The binder covers a patch on a CBS domain-containing protein from Oceanospirillaceae, where one face of a helix lies beside exposed loops and parts of the strands. The patch mixes hydrophobic side chains with polar groups and a few charges. The binder, a helical minibinder of 94 residues, meets it mainly with its third and fifth helices.

Target sequence: MTIESIKVRSCMDESILPLTPDTPLIVATTALCKNKLTGLPVVDSSLKVIGFLSEQDCIGKILNESFYGYTDATVKDVMQTDIVSISPETSIIDLAQQMKSNRPRVYPVVESERLLGVISRTDVLTALKRHIKKMKSTQI

Starting binder: MSEEEFRKKLEEFAKNDDEDIANMAKALLNLIGKPRLAVIAFGHYYMAYKDEIEDKDAFIKLAKLVKEYAEKDADKYYEMMIKLLEEIEKEKSQ

Folding the sequences together gives this model.
């Protein structure tokens, strides 16, 4: 098995709860902090990804608004709608290339317009490390 | 459980003296007809407020209500709700 054959589907995190557009921003902030993720996808009732909320977006809202403004806001008020998602069939090496500087550290994994999971930079690195260890153990 | 039955029960929780319970119920009232989103919303409110909720009995009842409502759309989010309810009940007994 080559590194190019390792797919996002085998490495993604399917256990992460996405956000909804009506989620209070303060609740969403807790979700980002507790999951230790730099961003989370936002979905509609069909699990279609309609937005993405980043730590950067939350910080920007805090700095530009009063505390009351932040506590009254919902995810839809702050989320990005120009979403970069990834296919579960994308190779890990291709995704690793996309994650170089100024790129999202977390991608929604989407198939047929429905959210399947998320994949983070840490998930990618973990998969690459595991593969490198397997190559070393099987080389003769 | 019907959407009307779910709404009526949520309206009772929205009157709870525990502000966190009432706010959770109000958020869920916006999600009538959307069982997957109700589970997702409940999960996030649990993570945000579980250590601050004073009326733990009402919290368990609300979780059970969301689980009953979500049963119609048995998927990974319903399975997550089952596990979440088990965790909530375990924490109360400690």
């Amino acid at each position: 098995m080559t590194i190019e054959s390792i797919k996002v589907r085998s490495c993604m995190d399917e256990s992460i709860l996405p956000l909804t557009p009506d989620t209070p921003l303060i609740v969403a902030t807790t979700a980002l902090c507790k999951n230790k993720l730099t961003g989370l996808p936002v979905v509609d009732s069909s699990l279609k990804v309609i937005g993405f909320l980043s730590e950067q977006d939350c910080i920007g809202k805090i700095l530009n608004e009063s505390f009351y403004g932040y506590t009254d806001a919902t995810v839809k008020d702050v989320m990005q709608t120009d979403i970069v998602s990834i296919s579960p069939e994308t190779s890990i090496i291709d995704l690793a290339q996309q994650m170089k500087s100024n790129r999202p550290r977390v991608y929604p994994v989407v198939e047929s317009e429905r959210l399947l999971g998320v994949i983070s930079r840490t998930d990618v690195l973990t998969a690459l490390k595991r593969h490198i260890k397997k190559m070393k153990s099987t080389q003769i | 459980m019907s959407e009307e039955e779910f709404r009526k029960k949520l309206e009772e929780f929205a009157k709870n003296d525990d502000e966190d319970i009432a706010n959770m119920a109000k958020a869920l009232l916006n999600l009538i007809g959307k069982p997957r989103l109700a589970v997702i919303a409940f999960g996030h409110y649990y993570m945000a407020y579980k250590d601050e909720i004073e009326d733990k009995d009402a919290f368990i009842k609300l979780a059970k209500l969301v689980k009953e409502y979500a049963e119609k759309d048995a998927d990974k989010y319903y399975e997550m709700m089952i596990k979440l309810l088990e965790e909530i009940e375990k924490e109360k007994s400690q």

All structures and binding effects described here, however plausible, are computed predictions and have not been measured. Each design is compared with its parent, the best design up to that point. Residues belong to the binder unless marked as the target's.

## Design 1: positions 40 and 43

Ile40→Leu/Gly43→Ala is expected to leave affinity about the same. On the third helix, Leu40 keeps isoleucine's contact with target Pro18 and adds target Thr20, while Ala43, like glycine, only grazes target Leu17. Ala48 loses target Val27, perhaps offsetting the gain. The starting binder remains the parent.

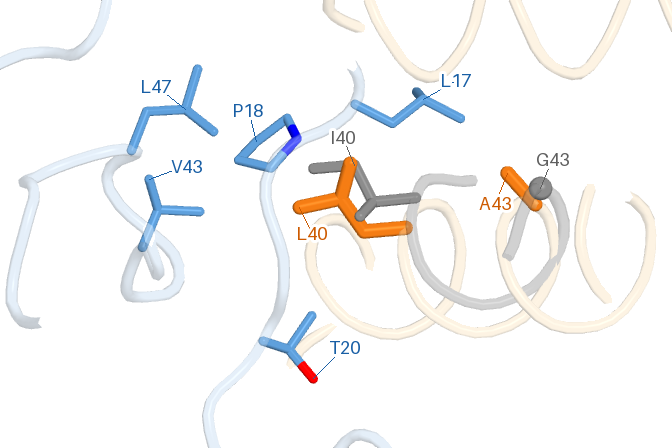
Ile40→Leu/Gly43→Ala near target Leu17, Pro18 and Thr20, with old side chains gray, new ones orange and target residues blue. Only one of the repeated predictions is pictured each time, with dashes for its possible hydrogen bonds; the text counts only contacts that most of the models share.

## Design 2: positions 34 and 50

Lys34→Arg/Lys50→Arg is disfavored by the calculation. In the loop before the third helix, Arg34 still rests on target Ser45 and adds a salt bridge to target Asp22. Arg50 gives up a marginal contact with target Lys34. These contacts do not explain the decline, though exposed salt bridges often contribute little because water competes for both charges.

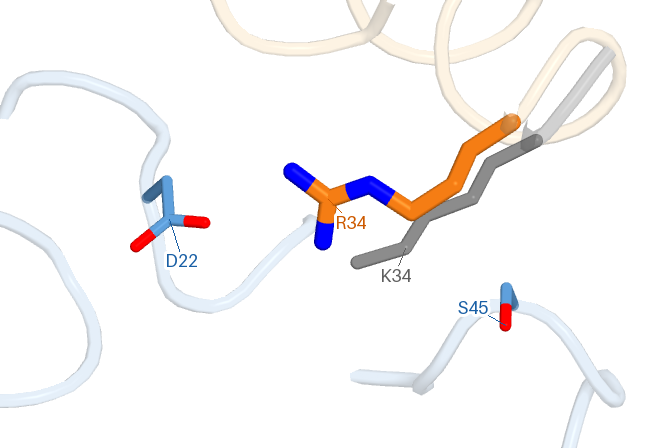
Lys34→Arg with target Asp22 and Ser45.

## Design 3: positions 45 and 80

With Tyr45→Val/Met80→Ile, the modelled interaction gets weaker. Tyr45 lies against target Pro24, whereas the short valine only brushes target Val27. On the fifth helix, Ile80 keeps target Ser15 and adds target Leu17, but nearby Lys76 loses its hydrogen bond to the backbone of target Glu14. That loss and the missing ring may outweigh the added packing.

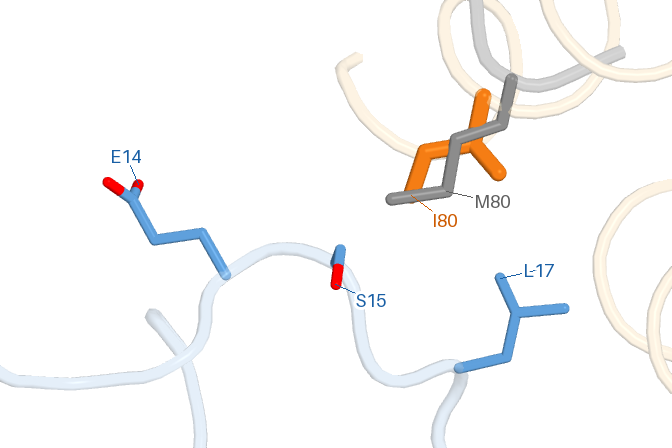
Met80→Ile with target Glu14, Ser15 and Leu17.

## Design 4: positions 37 and 48

Leu37→Ile/Ala48→Ser is expected to reduce affinity. Isoleucine, which branches closer to the backbone, keeps target Thr20 and Ser45 but misses target Asp44. Ser48 holds target Thr30 and loses target Val27, plausibly because a hydroxyl suits that hydrophobic neighbor less than a plain methyl does.

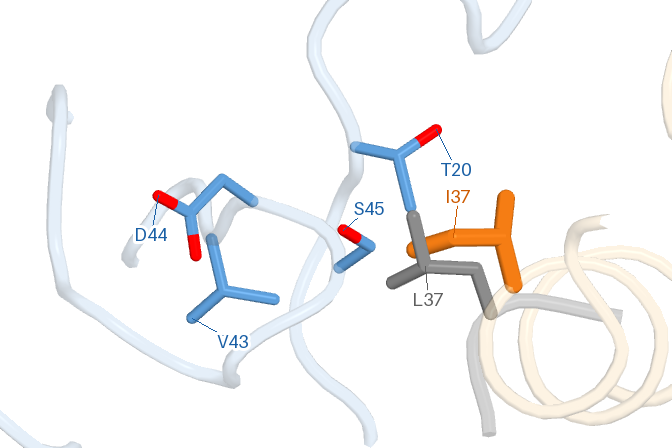
Leu37→Ile with target Thr20, Asp44 and Ser45.

## Design 5: positions 76 and 77

Lys76→Met/Tyr77→Met is computed to be highly unfavorable, and the binder cannot be placed reliably. In the parent, Lys76 hydrogen-bonds to the backbone of target Glu14 and Leu116, while Tyr77 lies against target Leu17, Pro18 and Leu47. Methionine has neither the amine nor the ring, so the fifth helix probably loses both kinds of grip.

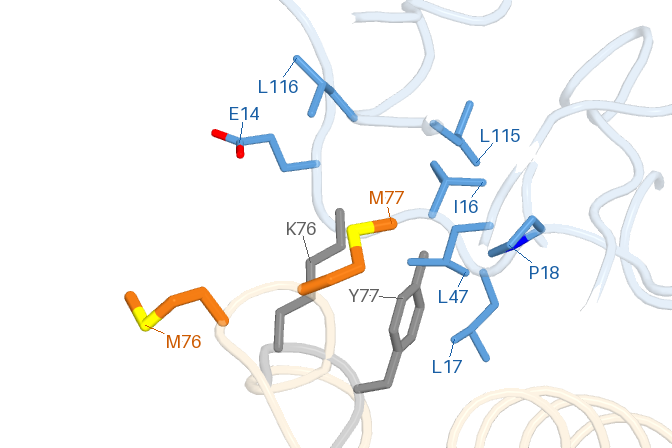
Lys76→Met/Tyr77→Met laid onto the parent's pose, with target Glu14, Leu17, Pro18, Leu47 and Leu116.

## Design 6: positions 34 and 76

The calculation strongly disfavors Lys34→Leu/Lys76→Met, and the binder's position is again uncertain. Tyr77 is intact this time, so the shared replacement at 76 is the natural suspect: methionine cannot donate hydrogen bonds to backbone carbonyls. Changing Lys34, which rests on target Ser45 in the parent, may also contribute.

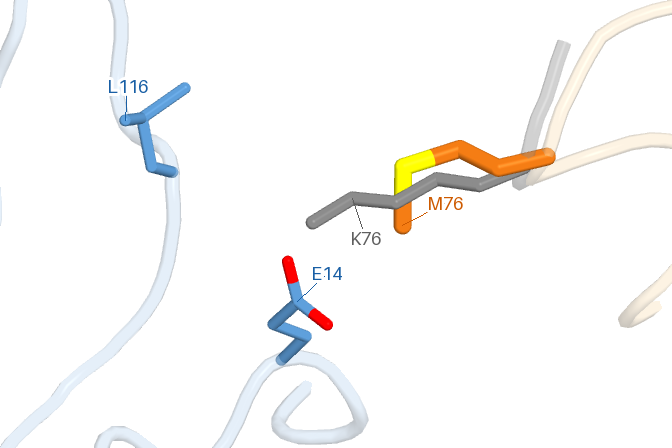
Lys76→Met with target Glu14 and Leu116.

## Design 7: positions 36 and 40

Arg36→Phe/Ile40→Leu makes the modelled interaction weaker. Phe36 removes a positive charge close to target Arg114 and packs against target Ser45 and Leu47, while Leu40 again reaches target Thr20. Met47 gains contacts too, but Lys34, Ala48 and Tyr77 lose target Ser45, Val27 and Leu17, respectively. The bulky ring may shift the binder at a net cost.

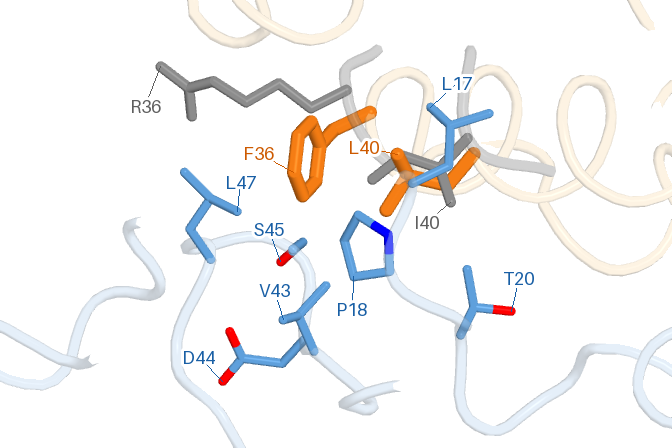
Arg36→Phe/Ile40→Leu with target Pro18, Thr20, Ser45 and Leu47.

## Design 8: positions 44 and 48

His44→Glu/Ala48→Gly is computed to be unfavorable. Midway along the third helix, His44 hydrogen-bonds to the backbone of target Leu17 and Pro18. Glu44 still packs against target Leu17 and Leu19 but loses those bonds, as expected of a carboxylate with no hydrogen to donate. Gly48 lacks the methyl that meets target Val27 and Thr30, and glycine also tends to destabilize helices.

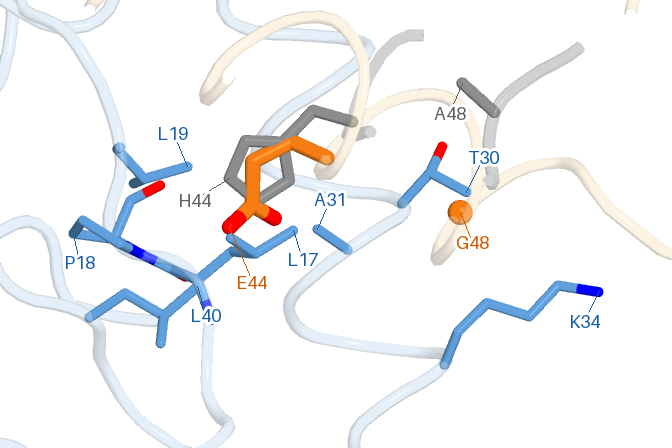
His44→Glu/Ala48→Gly with target Leu17, Pro18, Leu19 and Thr30.

## Design 9: positions 44 and 45

For His44→Arg/Tyr45→Phe, a large reduction in affinity is expected. Arg44 preserves the backbone hydrogen bonds and reaches target Ala31, and Phe45 adds target Val27 to its contact with target Pro24. Elsewhere, Lys34 leaves target Ser45 and Lys76 loses target Glu14. The contacts hardly explain so large a drop, though confining a long, charged side chain among hydrophobic residues could be costly.

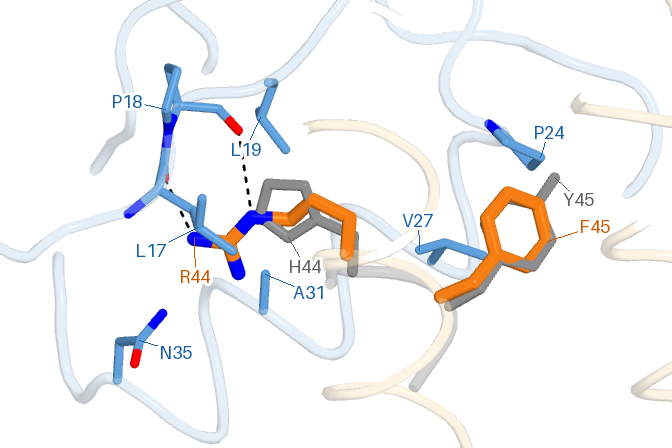
His44→Arg/Tyr45→Phe with target Leu17, Pro18, Pro24, Val27 and Ala31.

## Design 10: positions 34 and 77

The modelled interaction weakens with Lys34→His/Tyr77→Phe. His34 keeps target Ser45, and Phe77 covers target Leu17, Pro18 and Leu47 just as tyrosine does. The unchanged contacts offer no explanation, and the cost could come from either the lost charge or the lost hydroxyl.

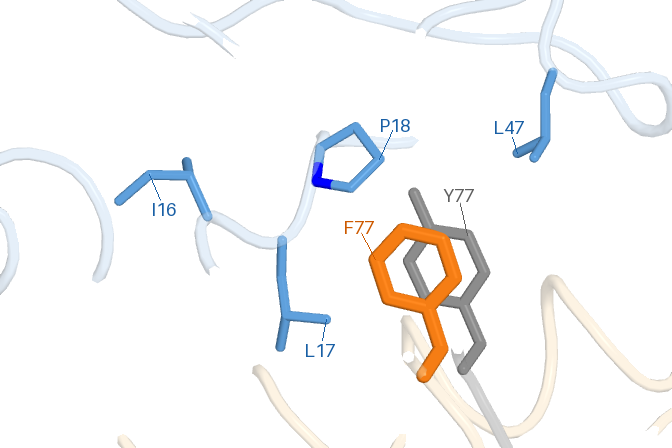
Tyr77→Phe with target Leu17, Pro18 and Leu47.

## Design 11: positions 37 and 45

Leu37→Ile/Tyr45→Phe is strongly disfavored by the calculation, which finds no dependable binding arrangement. The replacements look mild, altering the branching beside target Thr20 and removing a hydroxyl from the ring on target Pro24. Each has already appeared in a disfavored pair, but neither can be singled out here.

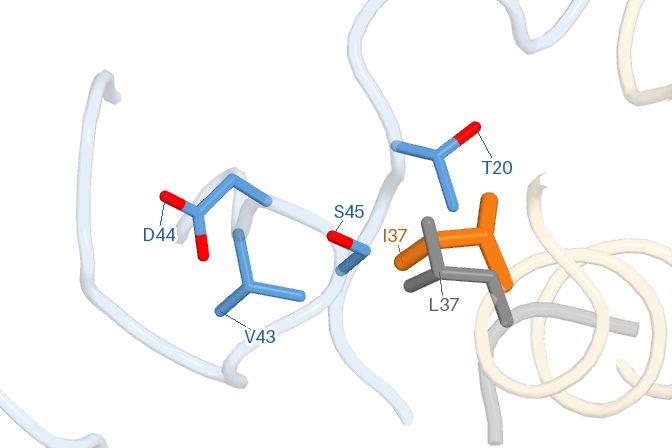
Leu37→Ile with target Thr20, Asp44 and Ser45.

## Design 12: positions 31 and 36

Leu31→Ser/Arg36→Gln is expected to enhance affinity. Position 31, on the second helix, makes no lasting target contact before or after. Neutral Gln36 removes the like-charge pairing with target Arg114 and packs against target Leu47. Relief of repulsion is a plausible reason, but Phe36 also removed the charge without an overall gain, so a slimmer, polar side chain or Ser31 may matter too.

The gain comes despite looser contact between Lys34 and target Ser45, and the loss of Leu37's contact with target Asp44 and Lys76's bond to target Glu14. This design becomes the parent.

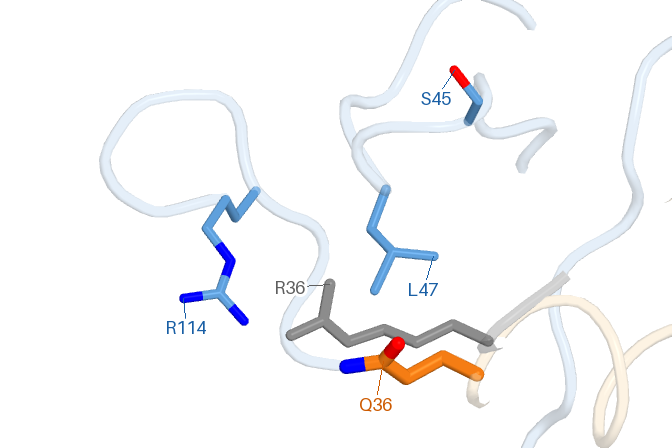
Arg36→Gln with target Ser45, Leu47 and Arg114.

## Design 13: positions 31 and 34

Ser31→Leu/Lys34→Asp is computed to be unfavorable. The restored Leu31 only skims target Thr20, and Asp34, like the lysine, sits at the fringe of target Ser45. Such faint contacts explain little. Aspartate may be unwelcome near a loop carrying target Asp44, or serine may simply suit position 31 better.

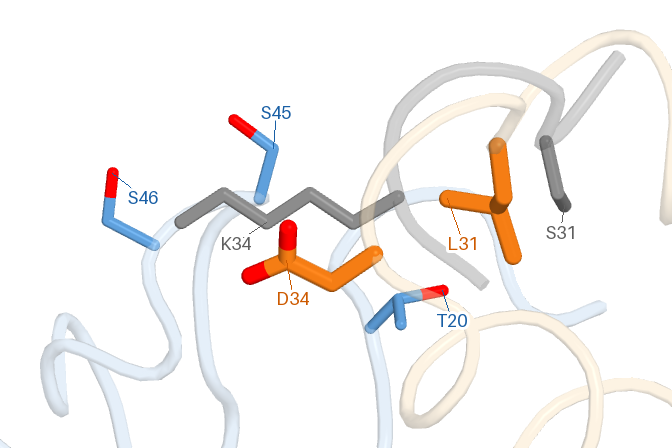
Ser31→Leu/Lys34→Asp with target Thr20, Ser45 and Ser46.

## Design 14: positions 44 and 68

With His44→Asn/Glu68→Lys, the modelled interaction gets stronger. Asn44 keeps the hydrogen bond to the backbone of target Pro18 and trades histidine's contacts with target Leu17 and Leu19 for packing and a hydrogen bond with target Thr23. Its compact amide, able to both donate and accept, seems well suited to this spot, although Tyr77 loses target Pro18.

Position 68, on the fourth helix, stays out of steady contact, but its charge reversal could act at a distance or on the fold. Both replacements pass into the new parent.

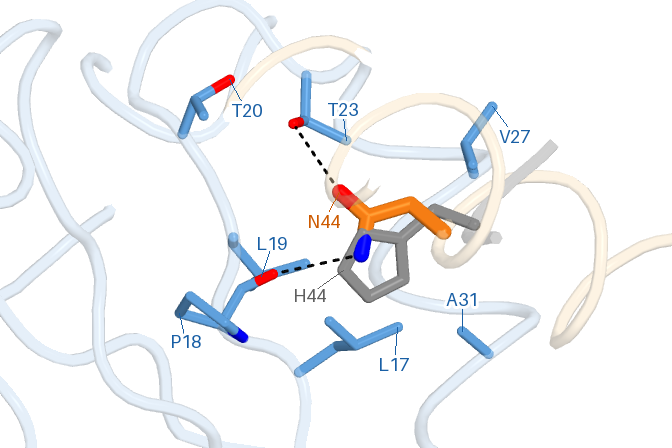
His44→Asn with target Leu17, Pro18, Leu19 and Thr23.

## Design 15: positions 44 and 48

Asn44→Val/Ala48→Trp is expected to reduce affinity sharply, and no trustworthy placement emerges. Valine cannot make asparagine's side-chain hydrogen bonds. In this parent, Ala48 nestles against target Val27, Thr30 and Ala31, with its backbone hydrogen-bonded to target Lys34, so there is probably no room for tryptophan.

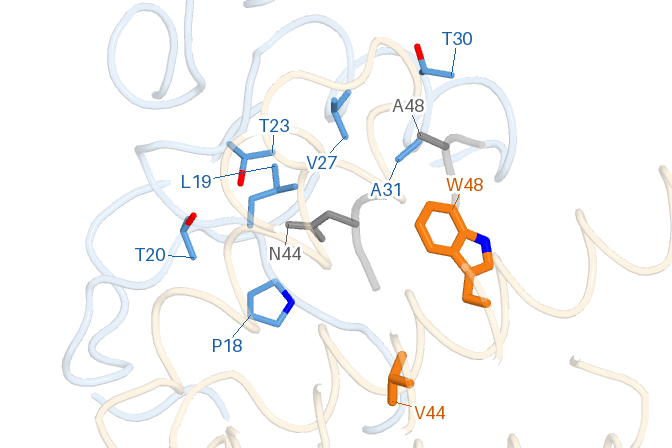
Asn44→Val/Ala48→Trp laid onto the parent's pose, with target Pro18, Thr23, Val27, Thr30 and Ala31.

## Design 16: positions 37 and 48

The modelled interaction becomes much weaker with Leu37→Lys/Ala48→Ser. Lys37 keeps target Ser45 and adds target Thr20, but Ser48 only brushes the target helix. Along the same face, Tyr49 leaves target Val27, Met47 loses its backbone hydrogen bond to target Asn35, and Glu52 loses its salt bridge to target Lys34. This suggests that the helices no longer sit snugly together.

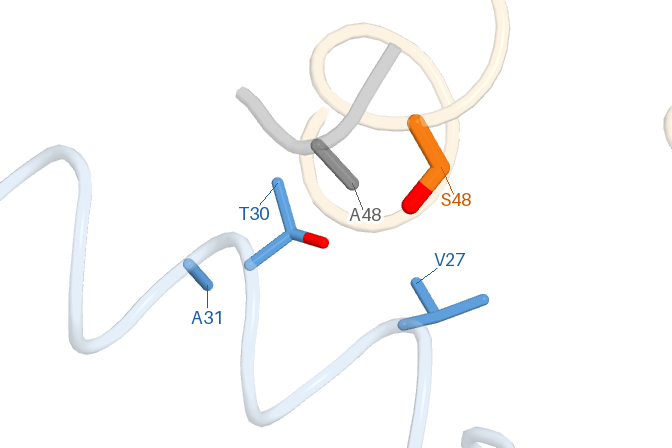
Ala48→Ser with target Val27, Thr30 and Ala31.

## Design 17: positions 44 and 49

Asn44→Ser/Tyr49→Gln is computed to be very unfavorable. Serine is polar but apparently too short to hold the hydrogen bonds to target Pro18 and Thr23. Gln49 scarcely reaches target Val27, which the tyrosine ring covered. The Glu52 salt bridge also disappears, consistent with wider loosening.

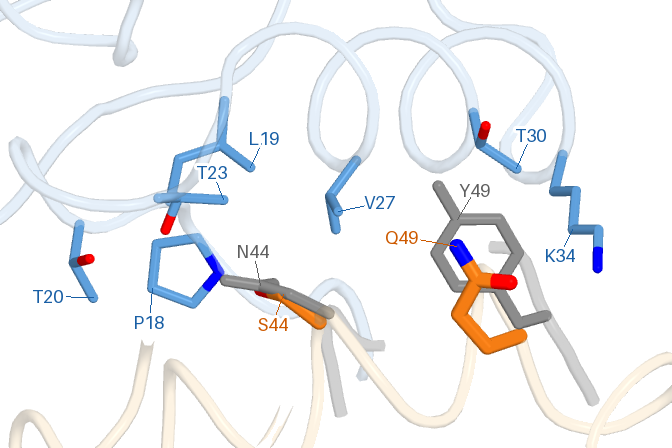
Asn44→Ser/Tyr49→Gln with target Pro18, Thr23 and Val27.

## Design 18: positions 45 and 49

The calculation disfavors Tyr45→Leu/Tyr49→Glu. In the parent, both rings press on target Val27, whereas Leu45 makes only glancing contact and the charged Glu49 makes nothing lasting. Asn44 also loses its hydrogen bond to target Thr23, so the tyrosines may help hold their neighbor in position.

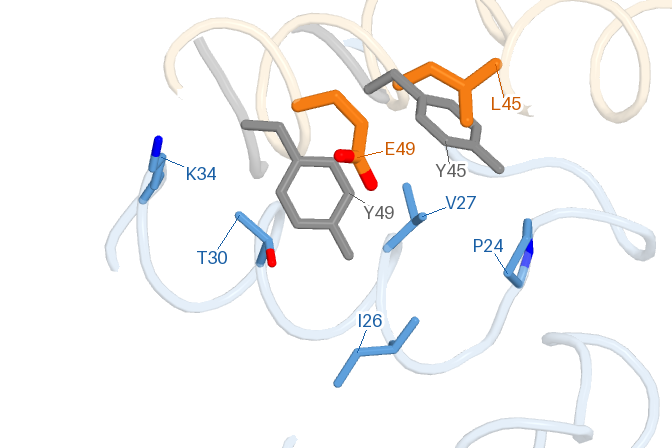
Tyr45→Leu/Tyr49→Glu with target Pro24, Val27 and Thr30.

## Design 19: positions 48 and 84

A reduction in affinity is expected from Ala48→Arg/Leu84→Met. Arg48 still meets target Val27 and Thr30 but loses target Ala31 and the backbone bond to target Lys34. Tyr49's packing and the Glu52 salt bridge go too, as though the long side chain props the helices apart. Met84 gives up only a faint contact with target Leu17.

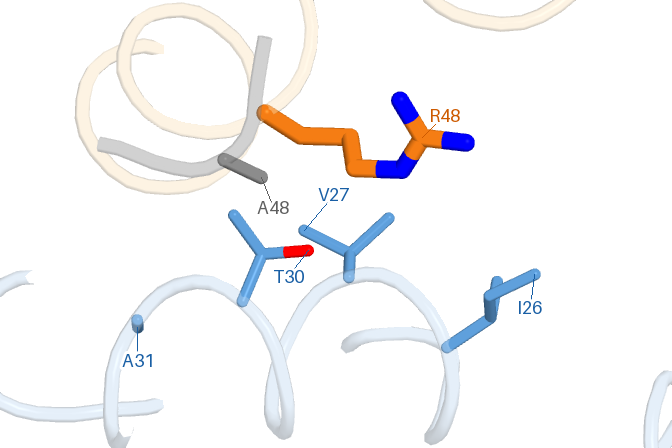
Ala48→Arg with target Val27, Thr30 and Ala31.

## What the target wants

The best design overall is design 14, which carries Leu31→Ser/Arg36→Gln/His44→Asn/Glu68→Lys. Its modelled interaction is much stronger than the starting binder's, and its interface is predicted with confidence.

Final binder: MSEEEFRKKLEEFAKNDDEDIANMAKALLNSIGKPQLAVIAFGNYYMAYKDEIEDKDAFIKLAKLVKKYAEKDADKYYEMMIKLLEEIEKEKSQ

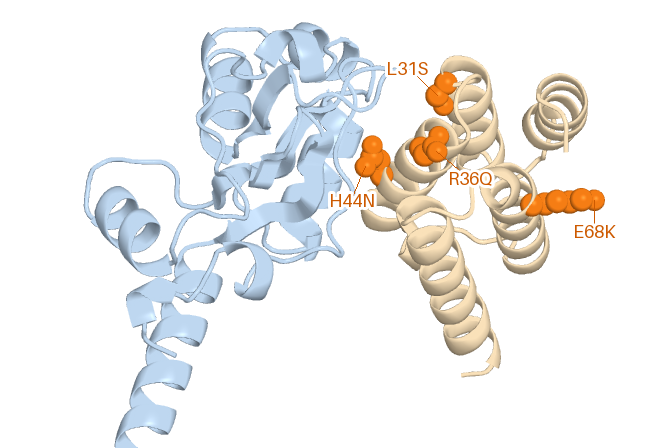
The whole final complex, with the target pale blue, the binder pale orange and side chains that differ from the start as orange spheres.

Because replacements came in pairs, preferences at single positions remain inferences. On the third helix, the predictions favor a neutral, polar Gln36 against target Leu47, and a compact amide at 44 that hydrogen-bonds to target Pro18 and Thr23. They favor the small, nonpolar Ala48 against the target helix, with tyrosines at 45 and 49 covering target Val27. Leu37 and Ile40 pack against the target's loops, while Met47 and Glu52 secure the far end at target Asn35 and Lys34.

On the fifth helix, the predictions favor keeping Lys76 as a donor to the target backbone, at target Leu115 in the final complex, with Tyr77 and Met80 against target Leu17.

They argue against positive charge near target Arg114, a side chain at 44 that is too long or cannot make its hydrogen bonds, and bulk, polarity or glycine at 48. Designs that replace the interface tyrosines, Lys34, Leu37 or Lys76 are consistently disfavored, even when they add contacts.